A histidine lies on one strand of the target, a DUF2185 domain-containing protein from Bacteroidota. Around it are isoleucines and a phenylalanine, flanked by loops rich in aspartate and glutamate. The binder facing this site is a nanobody of 113 residues.

Target sequence: MNKKNFQEPLDTAVITTKYIVFGNSPILYVFHDEDGVWQFHGPEENINEDDAAIIRLDEMIKIDDSILSVSDLPVGWQAMRKDIYSDWRIVSPY

Starting design: QVQLQESGGGLVQPGGSLRLSCAASGTLSSFLNVGWYRQAPGKERELVASITFLRRTRYAESVEGRFTISRDNVKNTLYLQMNSLKPEDTAMYYCRDLTRDSWGQGTQVTVSS

Structure prediction before any mutation:
Amino acid sequence: MNKKNFQEPLDTAVITTKYIVFGNSPILYVFHDEDGVWQFHGPEENINEDDAAIIRLDEMIKIDDSILSVSDLPVGWQAMRKDIYSDWRIVSPY
Amino acid sequence: QVQLQESGGGLVQPGGSLRLSCAASGTLSSFLNVGWYRQAPGKERELVASITFLRRTRYAESVEGRFTISRDNVKNTLYLQMNSLKPEDTAMYYCRDLTRDSWGQGTQVTVSS
Repeated sequence: MNKKNFQEPLDTAVITTKYIVFGNSPILYVFHDEDGVWQFHGPEENINEDDAAIIRLDEMIKIDDSILSVSDLPVGWQAMRKDIYSDWRIVSPY
Repeated sequence: QVQLQESGGGLVQPGGSLRLSCAASGTLSSFLNVGWYRQAPGKERELVASITFLRRTRYAESVEGRFTISRDNVKNTLYLQMNSLKPEDTAMYYCRDLTRDSWGQGTQVTVSS
């Protein structure tokens, strides 16, 4: 079985950026924070609070369903990739 | 690749305080997922504190309430404020940029009893 799904409901709020939601920024980093919140980030530097966007998980998947492949990241872990055509690399916080 | 440089370590008496700094060199400065780690002699490296986007923080139980992680986005600097220091806090302290999977060289903290 190669297809994975998030355990969270599809209407779960996730953190991302306006560059991903309203721009064409690729998703290159996925954080699963210790409190269970998911974050999705692109290559942008100098991101601040004004750049945040909070959307539904199902909306995030519609933007790029390749994030399903890292939906099993444990809390506190990160996934990253060089570009949207690259495999995810898993980064342990420990 | 971002280069990280820790500073602020030293020798301090129990109950004292230190503030560690981690500066990022070069033109890159986004600290989206960063943390402080420590390694005492004969022990494995352990997470002390981390901070992600929107100031979402986590602390090891052994330091919670005594240590505070923070960042200055203008100066591209990560800080660890260490209060009420104990001999068991003695270790080499490292900053790590998890977003770029890179480490600093470390700064020594010694708390003598």

Every structure and outcome here is a computed prediction, with no measured affinity behind it. Residues are numbered sequentially along each chain, not by an antibody scheme. Replacements are always in the binder, and each candidate is compared with the working design, the best one so far.

At the start, the binder's F53 sits against that histidine, H41, and the target's I15, I47, N48 and A52. Beside it in CDR2, R55, R56 and R58 pair with acidic target residues, while CDR3 reaches the target's Y29, Q78, R89 and P93.

## Candidate 1: CDR1 and CDR3

L28R+S30Y+D101Q seems to diminish predicted affinity sharply. In CDR1, L28 has no stable contact, and S30 only grazes the target's E45, N46 and I47. In CDR3, D101 forms a salt bridge with the target's R89, which neutral glutamine cannot reproduce. The variant has no reliable modelled pose, so the lost charge and the added bulk both remain suspects.

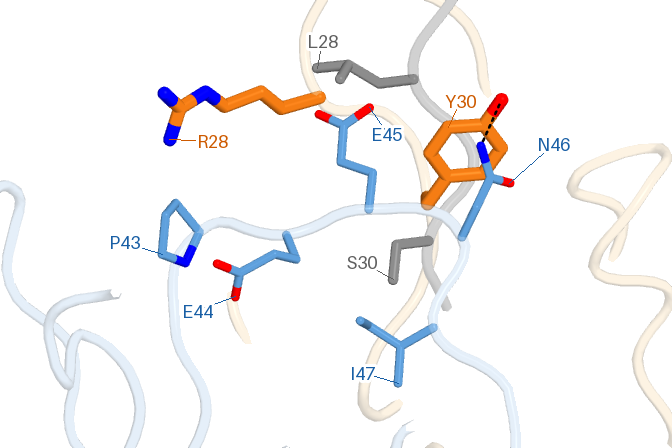
S30Y and L28R near the target's P43 to I47, with old side chains in gray, new ones in orange and target residues in blue. Each close-up shows one of several predicted models, with close polar atoms joined by dashes; the text counts only contacts that most of the models share.

## Candidate 2: position 99

T99N is worth a look because, on its own, it severely impairs predicted binding. T99, in CDR3, rests against the target's Y29, and with asparagine the model finds no convincing placement. Asparagine lacks threonine's methyl group, so a plausible reading is that the aromatic ring prefers some nonpolar surface against it.

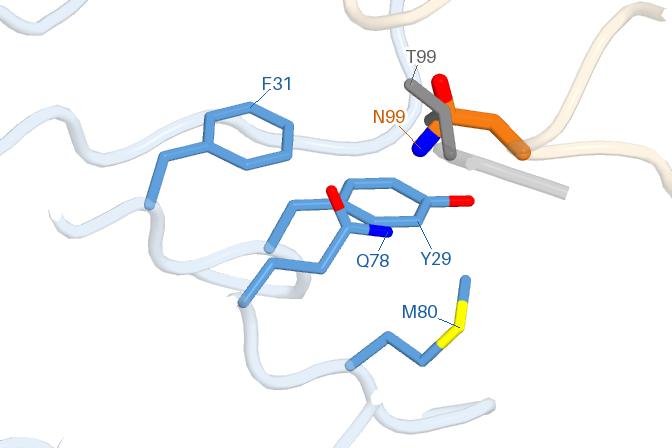
T99N with the target's Y29, F31, Q78 and M80.

## Candidate 3: CDR1 and CDR2

In the T27D+F53L+L54R variant, the modelled interaction is greatly weakened. T27 merely brushes the target's E45, but F53 and L54 together cover its I15 and A52. Shrinking one and charging the other could spoil that hydrophobic contact, and aspartate at 27 might repel E45. Without a dependable pose, these effects cannot be separated.

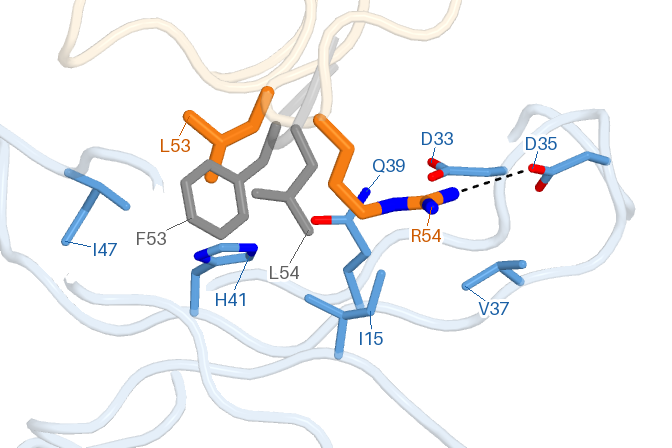
F53L and L54R with target residues including I15, Q39, H41 and I47.

## Candidate 4: position 30

Given S30N, predicted binding drops. The serine sits at the edge of the interface, hardly meeting the target's E45, N46 and I47. Asparagine is only a little larger and still polar, yet the pose becomes uncertain. The contacts do not explain this loss.

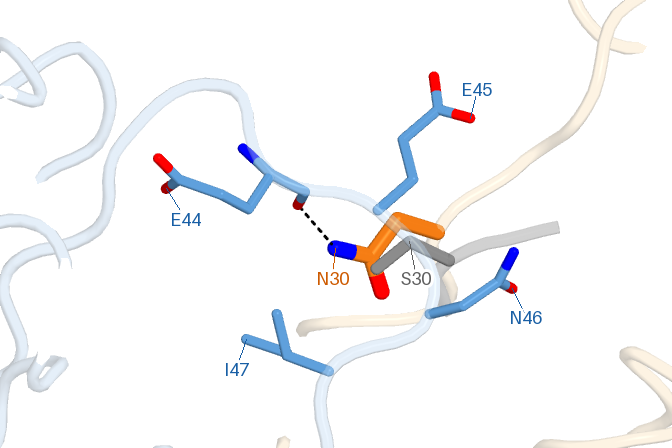
S30N beside the target's E44, E45, N46 and I47.

## Candidate 5: positions 53 and 96

Introducing F53I+R96K is expected to lower binding a great deal. Branched isoleucine cannot copy the flat ring that F53 lays against the target's I15, H41 and I47. In CDR3, lysine keeps the charge of R96 but has less reach for its hydrogen bond to the backbone of the target's S92. No trustworthy pose emerges, and either replacement could be responsible.

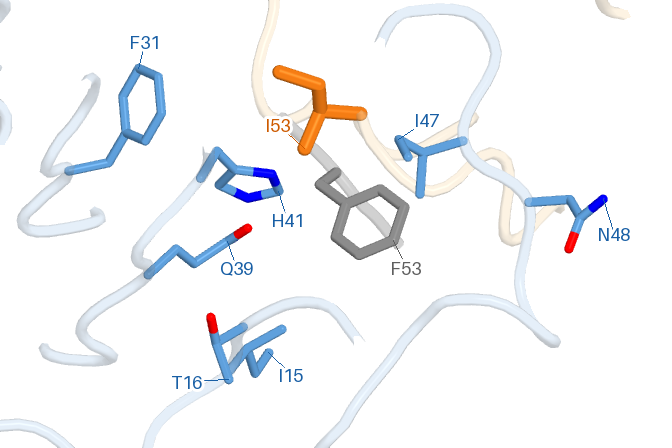
F53I with target residues including I15, F31, H41 and I47.

## Candidate 6: position 55

The R55S variant looks, in the prediction, like a better binder than the working design. It gives up a salt bridge with the target's E49, which serine scarcely reaches. CDR3 also resettles: L98 gains packing against the target's Q78 and V91, and T99 against its F31, while the L98 backbone bond to Q78 and the binder's R100 salt bridge to E45 disappear.

Exposed salt bridges often contribute little, since both partners must shed water, and a small residue here may let the binder seat more comfortably. R55S is carried forward.

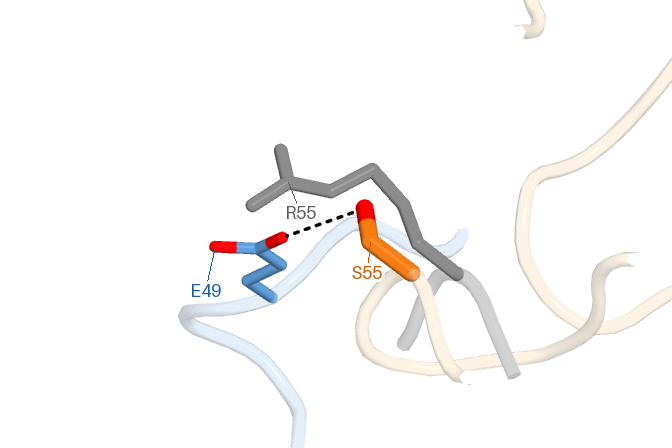
R55S beside the target's E49.

## Candidate 7: all three loops

S30T+R56D+L98M seems to cut predicted affinity steeply. In the working design, S30 bonds to the backbone of the target's I47, L98 lies against Q78, V91 and P93, and R56 forms salt bridges with D33 and D35. Aspartate at 56 would face two like charges, making it the likeliest culprit, though the variant has no credible pose to confirm this.

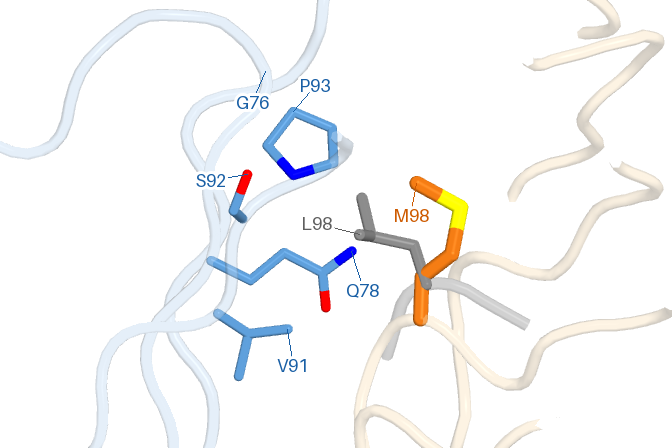
L98M with the target's G76, Q78, V91, S92 and P93.

## Candidate 8: position 54

L54H deserves attention because it badly impairs predicted binding as a lone replacement. L54, in CDR2, nestles against the target's I15 and E49, and with histidine the binder has no well-defined placement. A rigid, polar ring probably suits I15 less well than leucine does, which would also fit the loss seen with the candidate containing L54R.

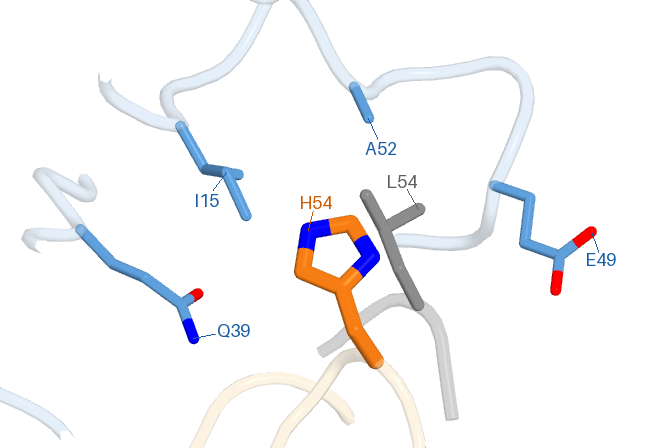
L54H with the target's I15, Q39, E49 and A52.

## Candidate 9: positions 28, 98 and 99

In the L28I+L98F+T99R variant, the computed interaction is strengthened. R99 keeps threonine's packing against the target's Y29 and F31, and trades hydrogen bonds with Q78 for bonds to the backbone of E44 and E45. Unlike asparagine, arginine offers a long nonpolar stem as well as a polar tip, which may be why it fits.

F98 loses leucine's packing but bonds to the target's Q78 through its backbone, and I28 stays out of steady contact. Credit cannot be divided, and all three enter the working design.

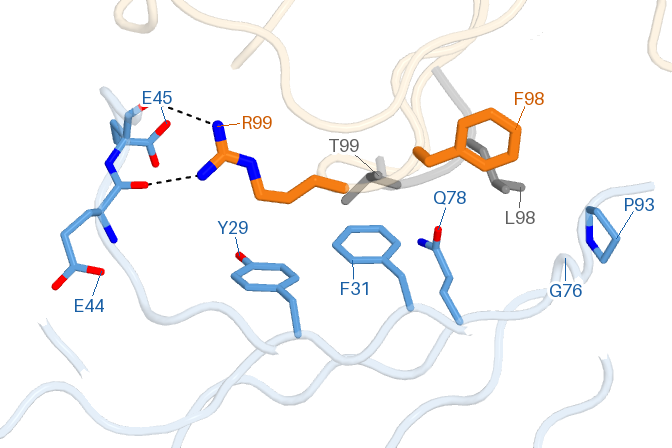
T99R and L98F with target residues including Y29, F31, E44, E45 and Q78.

## Candidate 10: position 30 again

With S30N on this background, predicted binding stays level. Serine bonds to the backbone of the target's E45 and I47, whereas asparagine keeps only the bond to I47. Elsewhere, the binder's R71 gains a salt bridge with E49 while its L32 loses contact with H41. The same replacement cost something earlier, so its effect evidently depends on the rest of the design. S30 stays.

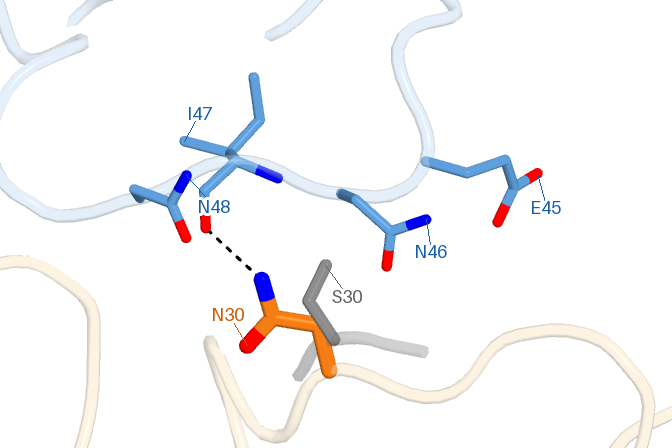
S30N beside the target's E45, N46, I47 and N48.

## Candidate 11: positions 52 and 98

Introducing T52R+F98Y is predicted to raise binding substantially. In CDR2, T52 simply leans on the target's D33, while R52 keeps that contact and adds salt bridges with D33 and E34. In CDR3, Y98 retains the backbone bond to Q78, and its new hydroxyl reaches E34.

The binder's S50 now bonds to E34 too, and its L54 gains contacts with the target's E49 and I54. Surrounding one carboxylate with a positive charge and hydrogen-bond donors plausibly explains the gain, although neither replacement is tested alone. Both are carried forward.

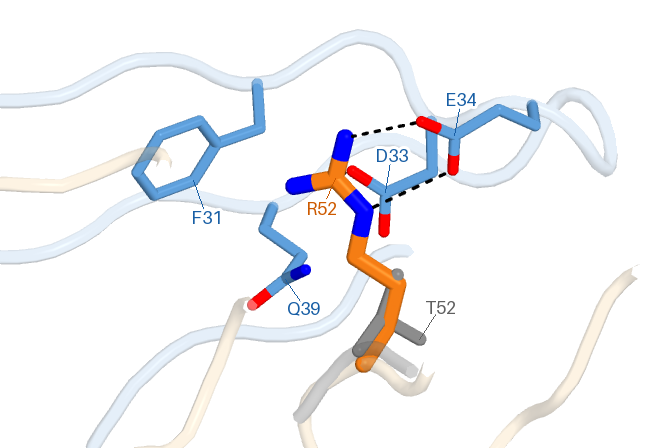
T52R with the target's F31, D33, E34 and Q39.

## Candidate 12: positions 32 and 56

The L32T+R56K variant looks like a much worse binder than the working design in the model. In CDR1, threonine hardly reaches the target's I47, where L32 packs. K56 holds no lasting contact, whereas R56 lies along I15 and V37 and bridges D33 and D35. Positive charge alone appears insufficient to keep these contacts, perhaps because arginine's broad tip can engage two carboxylates. L32T may share the blame.

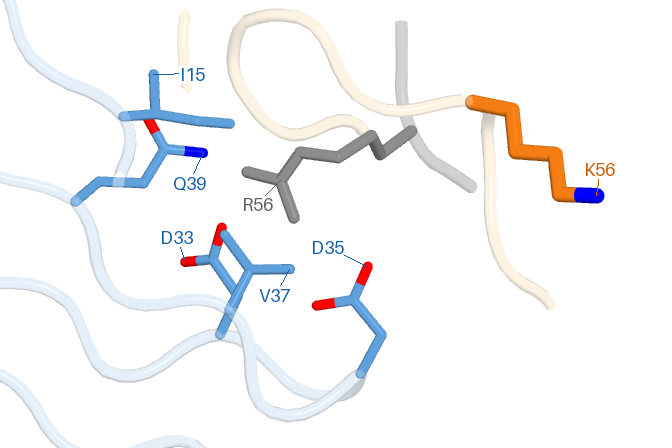
R56K with the target's I15, D33, D35, V37 and Q39.

## Candidate 13: positions 33, 50 and 53

N33Y+S50T+F53L seems to reduce computed affinity heavily. In CDR1, Y33 exchanges asparagine's hydrogen bond to the target's Q39 for contacts with its F31 and D33. T50 loses the bond to E34, as does the binder's unchanged Y98. L53 touches only the target's A52, letting go of I15, H41, I47 and E49. The new tyrosine contacts apparently cannot offset losses in two regions.

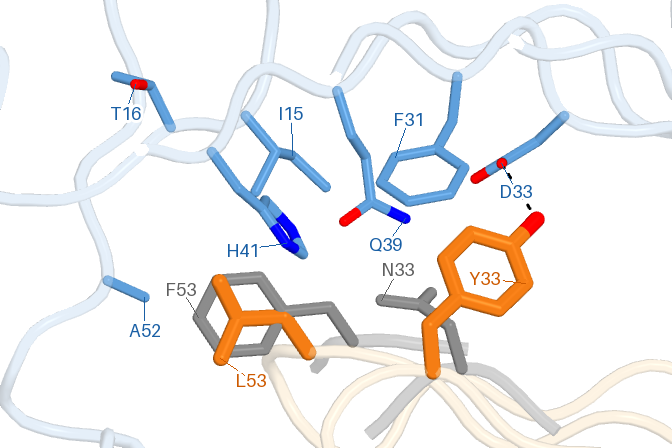
F53L and N33Y with target residues including I15, F31, D33, H41 and A52.

## Candidate 14: positions 30, 52 and 58

S30N+R52A+R58K merits a look because it impairs predicted binding. N30 bonds to the backbone of the target's I47, and K58 rests on E34 just as arginine does. Alanine at 52, however, forfeits the salt bridges with the target's D33 and E34, and the binder's S50 loses its bond to E34. The contacts point to R52A, though it is not isolated.

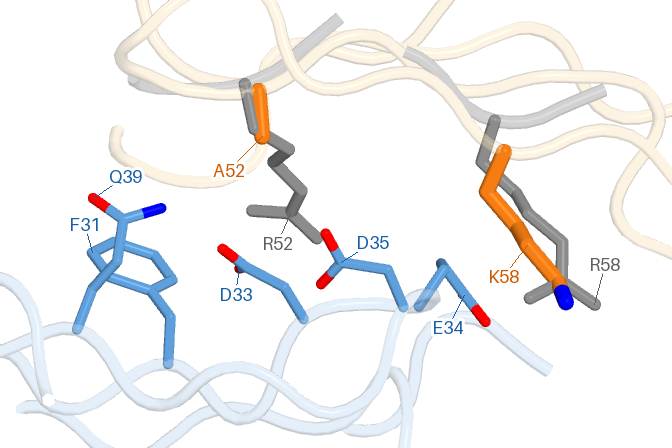
R52A and R58K with the target's F31, D33, E34, D35 and Q39.

## Candidate 15: positions 52 and 98 again

In the R52H+Y98L variant, the predicted interaction is weakened. H52 touches the target's D33 and E34 but, being shorter and mostly uncharged, forms no salt bridge. L98 keeps the backbone bond to Q78 and has no hydroxyl for E34. The binder's S50 also releases E34, supporting the idea that these polar contacts work as a group.

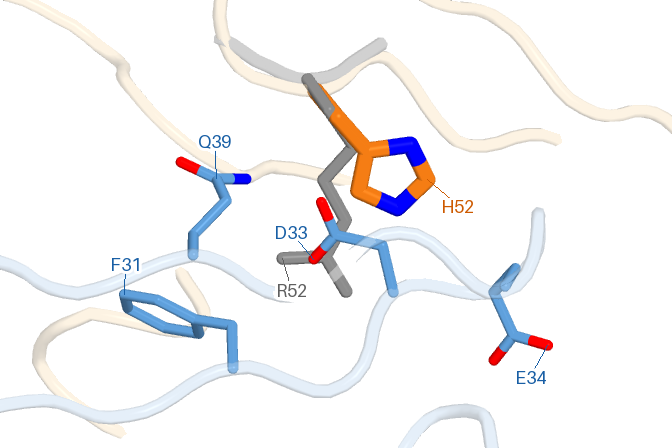
R52H with the target's F31, D33, E34 and Q39.

## Candidate 16: positions 53 and 101

Given F53N+D101E, expected binding falls steeply. Asparagine puts a small polar group where F53 covers the target's I15, H41, I47, E49 and A52. Glutamate preserves the charge that D101 offers the target's R89, but lengthens the side chain. Losing the ring is the more drastic chemical change, although the unresolved pose leaves the cause open.

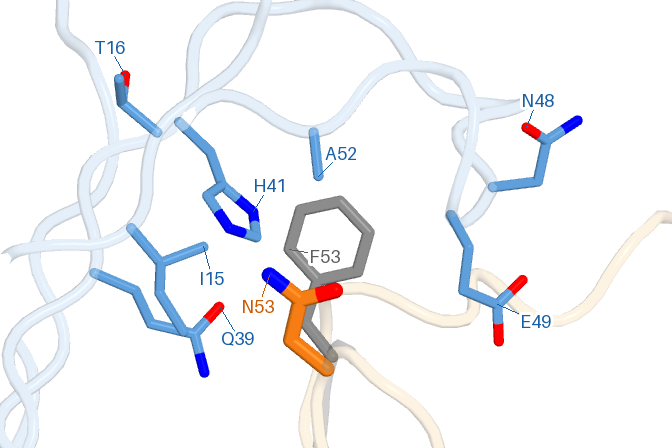
F53N with target residues including I15, H41, E49 and A52.

## Candidate 17: positions 53 and 98

Introducing F53L+Y98G is predicted to lower binding sharply. This time L53 keeps most of phenylalanine's partners but misses the target's H41. G98 preserves the backbone bond to Q78, while the bonds from both 98 and the binder's S50 to E34 vanish. Glycine may also loosen CDR3, so the loss could come from either position.

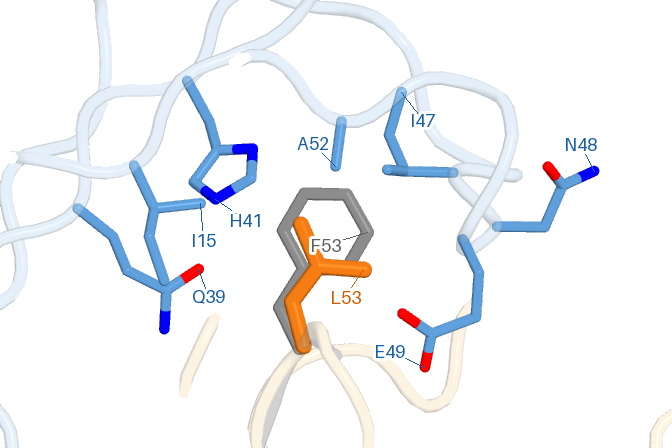
F53L with target residues including I15, H41, I47, E49 and A52.

## The resulting design

The best design overall is candidate 11, which carries L28I+T52R+R55S+L98Y+T99R relative to the start. It is predicted to bind far better than the starting design, with a confidently modelled interface.

Final design: QVQLQESGGGLVQPGGSLRLSCAASGTISSFLNVGWYRQAPGKERELVASIRFLSRTRYAESVEGRFTISRDNVKNTLYLQMNSLKPEDTAMYYCRDYRRDSWGQGTQVTVSS

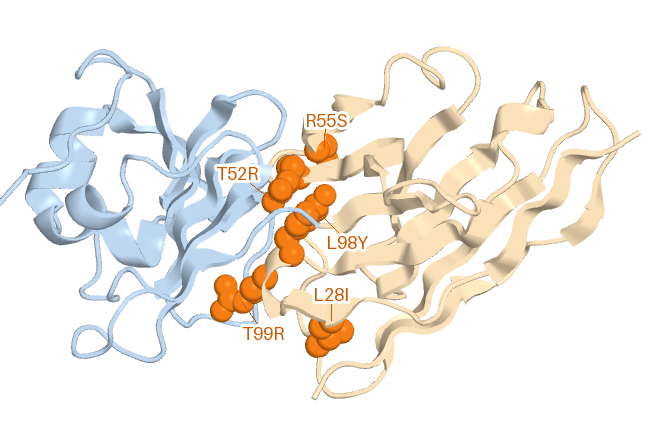
The final complex, with the target in pale blue, the binder in pale orange and side chains that differ from the start as orange spheres.

## What this target wants

The predictions favor hydrophobic cover for the target's I15, H41, I47 and A52, supplied by the binder's F53 and L54, with L32 on I47. Every candidate that replaces F53 fares much worse, though none changes it alone.

For the target's acidic D33, E34 and D35, they favor arginines at binder positions 52 and 56, with the hydroxyls of S50 and Y98 bonding to E34. In CDR3, they favor R99, which lies against the target's Y29 and reaches the backbone of G42 to E44. The binder's R96 and D101 are best retained opposite the target's S92 and R89, on weaker evidence.

The predictions argue against histidine at 54, asparagine at 99 and, less directly, shorter or acidic residues in place of the arginines at 52 and 56. Nor do they reward every possible salt bridge: at 55, a small serine is favored over an arginine paired with the target's E49.